# Side-chain replacements in a minibinder against an HD/PDEase domain-containing protein

The target is an HD/PDEase domain-containing protein from Eubacteriales.

Target sequence: MNIPALVRERYKIWSRFLTEQVGFSLQHSHQHTKEHCARVLLFCLLFAQRENLSEQDADALAMAACFHDSRRMNDGLDIGHGHRAAEYYCTWCAEHEHVLDARVVFIMAYHEQNDKLGKAALRREFPDDPNAVLLYQLFKDADALDRFRLGPEGLDVNYLRTPYAKELVEFSQTLLRIGPERVLSES

Starting binder sequence: MSLRALIKILSTLNYLLGAITDYVESIKSGASEEKIKEDEKQVKIAAEILENAIELADDPDDNPNDLHS

The two are predicted to dock like this:
């Protein structure tokens, strides 16, 4: 797969941010690691390129990828971890004088929940933003694409929401096998 | 009701019980007003998640890729 230069440049910046700036509460995870979030980040940046998203919208997806599992307590369902990640993002932004994107808060808070709830929340909170619901859907597909880390039956491709996500299914297996650095160096 | 929906409801109920326990402990231990308000907020969030899990238990569009997300 040929990965555009802009995606490679953004991945380099955001993966360094993930490594250096985001603290993870779960120390001994097998399934919800910084490596998982880095693969989700790459999917988000591929979606941002494919959808011709603005820099602000691409940054929102990247930020959600970096933080979304940072406050997990276990690898199970861990109900509420999305709300905890959203709270950490808010605290992190305040402490670092970083401009908070409220869409990131809601994308993460609802990323583990039924789409009807997340879509309703995004529509209610951002009625004048034509991309808020799309960003939520793209993020959840990016997160879903890494489900092969759970086993060969981990991903149900019929429940991917966006056409481009379905095109990335085989790539997601390669990415899991060799990692993002190898994929980017070999493209 | 599917097994997936039942597991979500039971997991959410357990999460709510944990949030209630934390809230009660913060009152019992005389924690700060800020901590008590935060724990009360977590109870309200957990209760809403449980209500939604029950309301959507038989939603055919419930996405299996959201488990362990």

Nothing here is measured; all structures and effects on binding are computed predictions.

## Step 1: P64R and N65E

Carrying P64R and N65E, the binder is predicted to be far weaker than its parent, the starting design. In the parent's C-terminal loop, Pro64 rests against target Asp156 and Tyr159, while Asn65 fits against target Ala144, Arg147 and Asp156, hydrogen-bonding to the Asp156 backbone. Longer, charged side chains may not fit here, but the variant cannot be placed reliably. The parent stays.

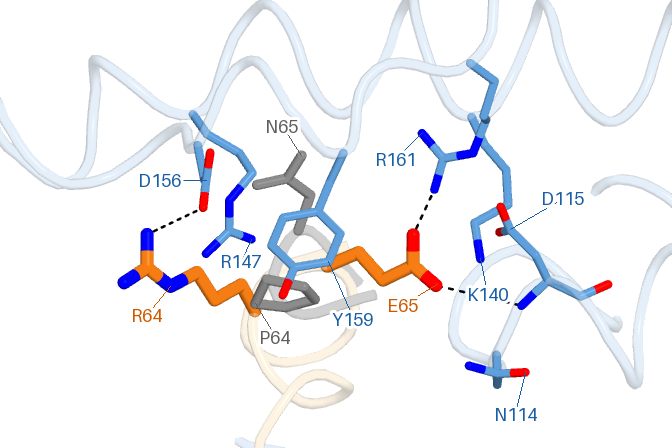
P64R and N65E near target Arg147, Asp156 and Tyr159, with old side chains gray, new ones orange and target residues blue. In every panel, a dashed line is a polar contact in that particular model; the description keeps to bonds found in a majority of the models.

## Step 2: N63L and P64S

The N63L, P64S variant is modelled as binding far less strongly than the parent and is dropped. Leucine cannot reproduce the hydrogen bond from loop residue Asn63 to the backbone of target Tyr159, and serine lacks proline's rigid ring. Either could matter, though no dependable complex emerges to show how.

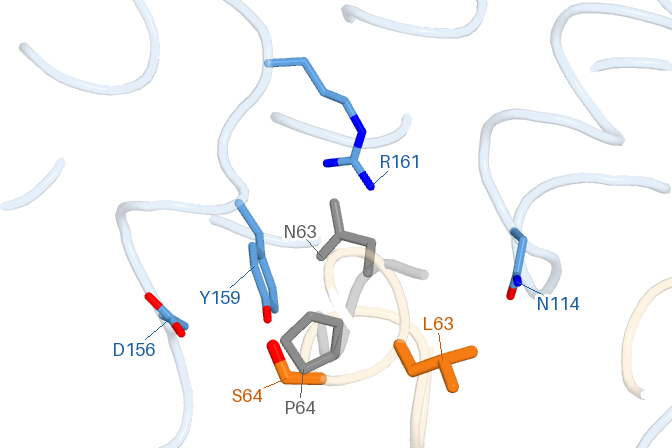
N63L and P64S near target Asp156 and Tyr159.

## Step 3: I45T and D59Q

After I45T and D59Q, predicted affinity is far lower, so the parent stands. In helix 2, Thr45 still contacts target His83. In the loop, Asp59 has a hydrogen bond to target Asn114 and a salt bridge to target Lys116, whereas neutral Gln59 only grazes that lysine. Lost charge pairing is a plausible cause, particularly as binder Lys41 also loses its bridge to target Glu87.

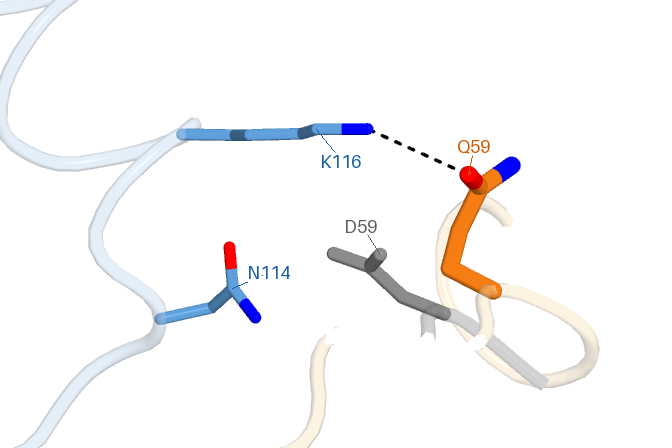
D59Q beside target Asn114 and Lys116.

## Step 4: D59N and H68R

With D59N and H68R, the binder is expected to be weaker than the parent and is set aside. Asn59 keeps aspartate's shape without its charge and loses both bonds to target Asn114 and Lys116. Near the binder's end, Arg68 keeps most of histidine's contacts and adds a hydrogen bond to target Gln31. Suspicion falls on position 59, although its effect is not isolated.

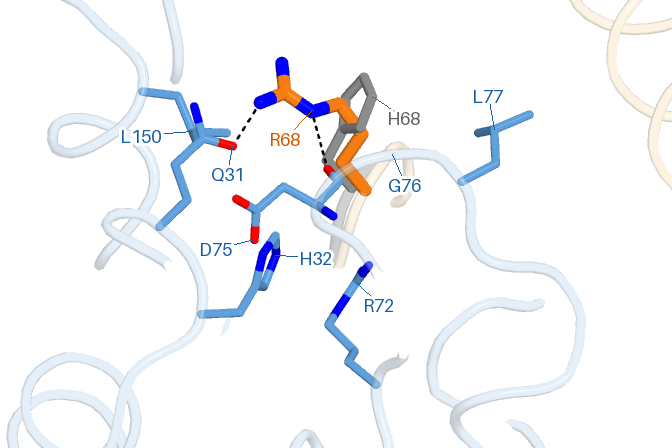
H68R among target Gln31, His32, Arg72, Asp75 and Gly76.

## Step 5: Q42L and N63R

The Q42L, N63R variant binds far less strongly in the prediction and is discarded. It removes two hydrogen-bonding amides: Gln42 in helix 2, which reaches target Glu87, and Asn63, which reaches target Tyr159. Without a trustworthy placement, the new contacts are unknown.

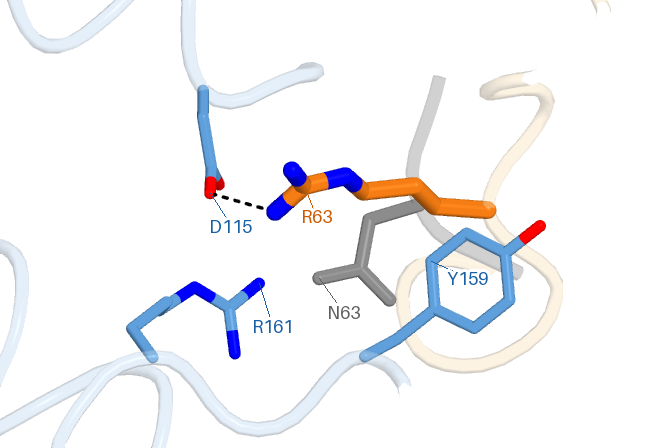
N63R near target Asp115, Tyr159 and Arg161.

## Step 6: P60K and D66V

After the loop replacements P60K and D66V, computed affinity is lower, and the parent remains. Lys60 gains a backbone hydrogen bond to target Tyr159, which proline hardly reaches. Val66 lies against target Glu112 and Gln113, giving up aspartate's salt bridges to target Lys140 and Arg161. A nonpolar side chain probably serves this charged site poorly.

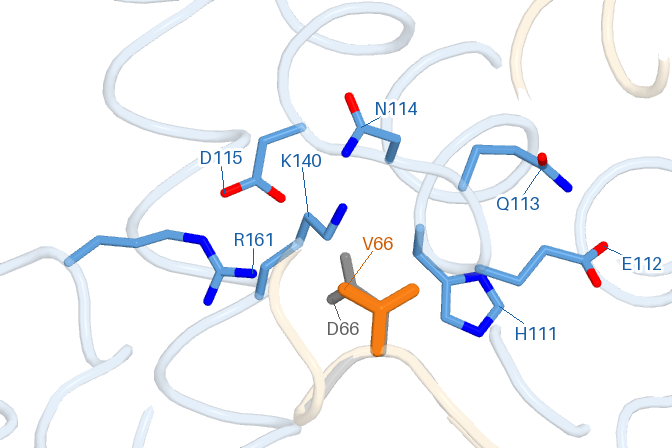
D66V among target Glu112, Gln113, Lys140 and Arg161.

## Step 7: E38Y and D66Y

Carrying E38Y and D66Y, the binder is predicted to be weaker and is not kept. In helix 2, Tyr38 turns a like-charge approach to target Glu87 into a hydrogen bond. Tyr66, however, trades its predecessor's salt bridges for contact with target Glu112, Gln113 and Asn114, and binder Asp59 loses its bonds too. The bulky ring may disturb the loop.

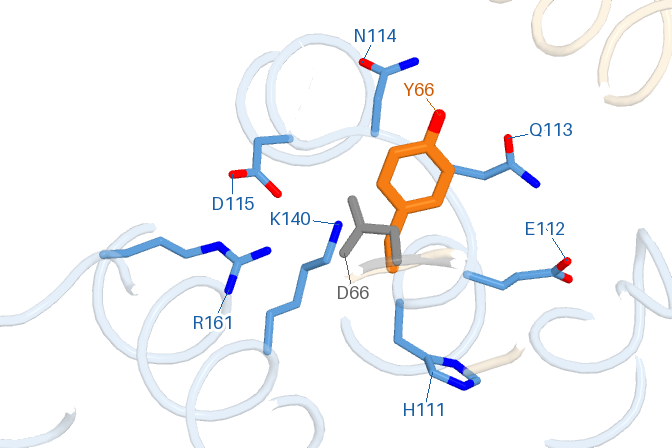
D66Y among target Glu112, Gln113, Asn114, Lys140 and Arg161.

## Step 8: D61E and P64L

The D61E, P64L variant is modelled as binding less strongly, leaving the parent in place. Loop position 61 only brushes the target with either acid. Leu64 keeps contact with target Tyr159 but not Asp156, and helix 2 loses contacts with target Glu87 and Ile79. Proline's compact ring may help set the loop's shape.

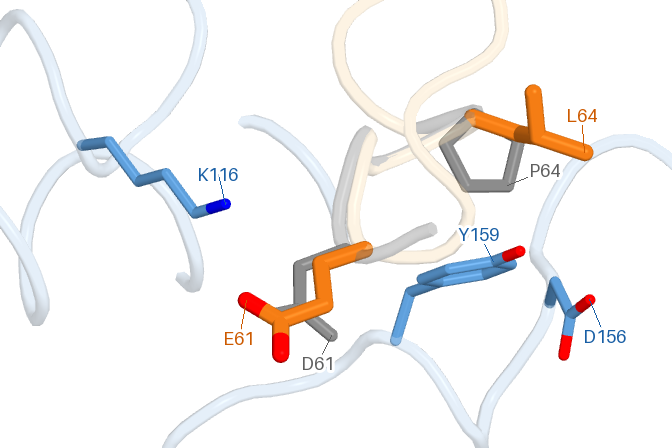
D61E and P64L near target Lys116, Asp156 and Tyr159.

## Step 9: N52R and N65E

After N52R and N65E, predicted affinity is far lower, and neither is retained. The parent's Asn52, in helix 2, touches target Leu117; the variant has no reliable bound structure. N65E also features in step 1, suggesting that an acid beside target Asp156 is unwelcome, although it is never tested alone.

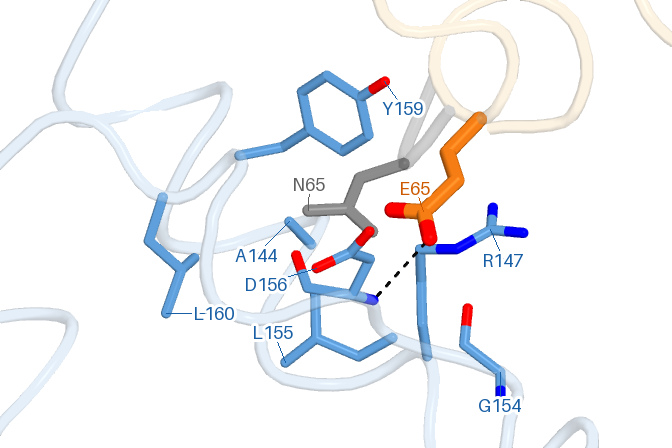
N65E among target Ala144, Arg147 and Asp156.

## Step 10: D66N and H68Y

With D66N and H68Y, the binder is expected to be stronger and becomes the parent. Asp66 pairs with target Lys140 and Arg161 but also sits near target Asp115. Neutral Asn66 hydrogen-bonds to all three and to the target Gln113 backbone, plausibly relieving repulsion while keeping its partners. Tyr68 retains backbone bonds to target His32 and Arg72, loses those to target Asp75 and Gly76, and lies across Gly76 and Leu77. Either replacement may supply the gain.

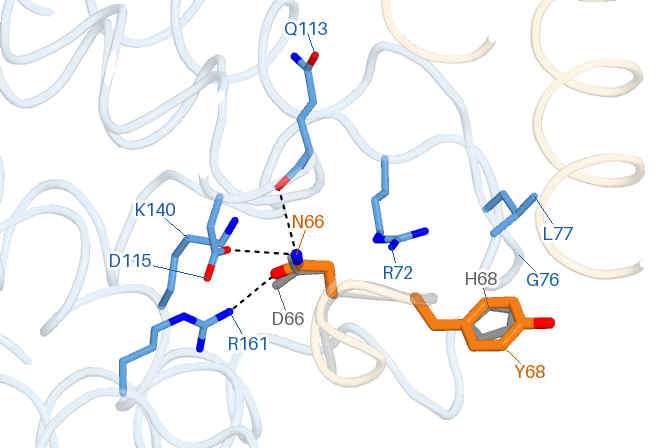
D66N and H68Y with target Gly76, Leu77, Asp115, Lys140 and Arg161.

## Step 11: K8R and L67E

The K8R, L67E variant is computed to bind more strongly, and both replacements are carried forward. In helix 1, Lys8 scarcely reaches the target, whereas Arg8 leans on target Ile79 and forms a salt bridge with target Glu112. In the loop, Glu67 loses leucine's contact with target Leu77 but keeps the backbone bond to target Arg147. Arginine's reach is a likely, though unisolated, explanation.

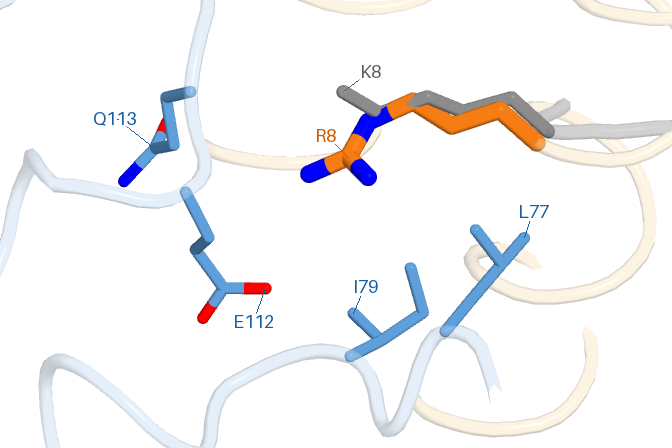
K8R near target Leu77, Ile79 and Glu112.

## Step 12: R8L and N66Y

After R8L and N66Y, modelled affinity is far lower, so the parent is unchanged. Leu8 cannot pair with target Glu112 and only skims target Ile79. Tyr66 settles against target Glu112, Gln113 and Asn114, as in step 7, without asparagine's hydrogen bonds. Both losses probably contribute.

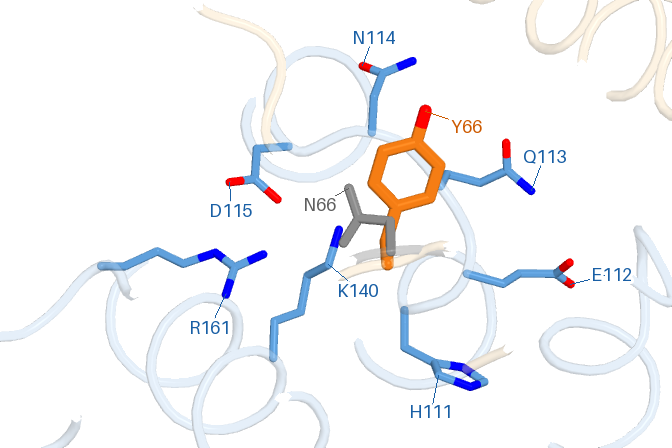
N66Y among target Glu112, Gln113, Asp115, Lys140 and Arg161.

## Step 13: E48T and N52L

Carrying E48T and N52L in helix 2, the binder is predicted to be far weaker and is dropped. Glu48 hardly meets the target, while Thr48 contacts target Arg124. Leu52 largely loses asparagine's contact with target Leu117. Binder Ser11 and Thr12 also leave target Ile79, suggesting that the helices shift.

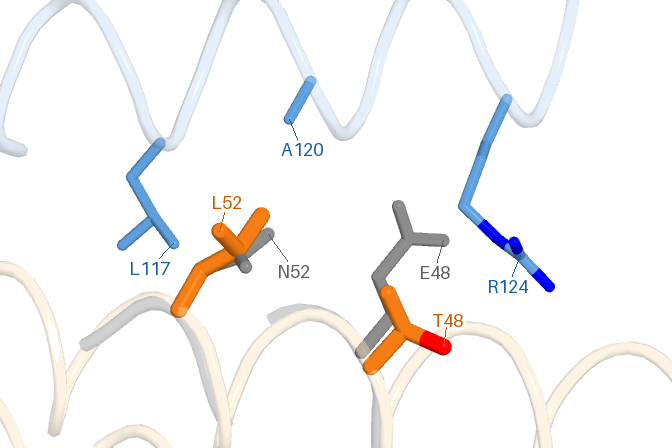
E48T and N52L near target Leu117, Ala120 and Arg124, with the old binder superimposed on the new pose.

## Step 14: T12A and D59Q

The T12A, D59Q variant is expected to bind less strongly, and the parent stays. In helix 1, the smaller Ala12 retains little of threonine's contact with target Ile79. Gln59 loses hold of target Asn114 and Lys116, again suggesting a need for negative charge there.

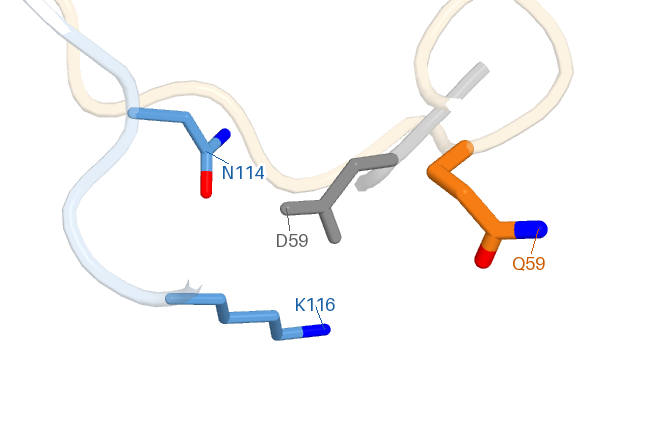
D59Q with target Asn114 and Lys116.

## Step 15: T12S and E38H

After T12S and E38H, predicted affinity is higher, and both are kept. Ser12, like alanine, loosens contact with target Ile79. His38 rests against target Glu87 and hydrogen-bonds to it, where Glu38 presents a like charge. Relief of that repulsion may outweigh the loss of the bonds that binder Lys41 and Gln42 make to Glu87 in the parent.

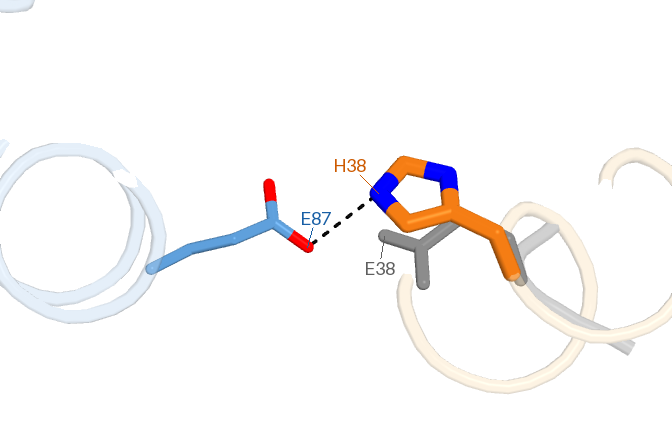
E38H beside target Glu87.

## The design with K8R, T12S, E38H, D66N, L67E and H68Y

The best design combines steps 10, 11 and 15. It has a confidently modelled interface and is predicted to bind far better than the start.

Final sequence: MSLRALIRILSSLNYLLGAITDYVESIKSGASEEKIKHDEKQVKIAAEILENAIELADDPDDNPNNEYS

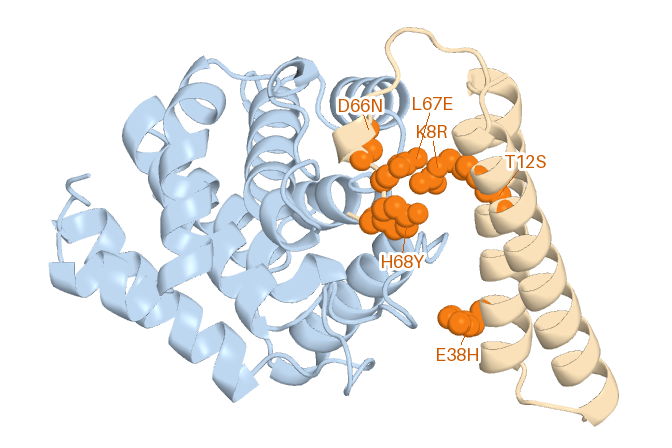
The final complex, with the target pale blue, the binder pale orange and side chains that differ from the start as orange spheres.

Because the replacements come in pairs, preferences at single positions are inferences. The binder's C-terminal loop carries much of the interface. There the predictions favor an acid at 59 facing target Lys116, proline at 64, and short, neutral amides at 63, 65 and 66. Tyrosine is accommodated at 68, and residues 67 to 69 attach largely through their backbone.

On the helices, the predictions favor arginine at 8 against target Ile79 and histidine rather than an acid at 38 beside target Glu87, with binder Ile45 and Asn52 retained. They disfavor neutralizing position 59, putting glutamate at 65, and replacing residues 63, 64 or 66 with nonpolar or bulky side chains.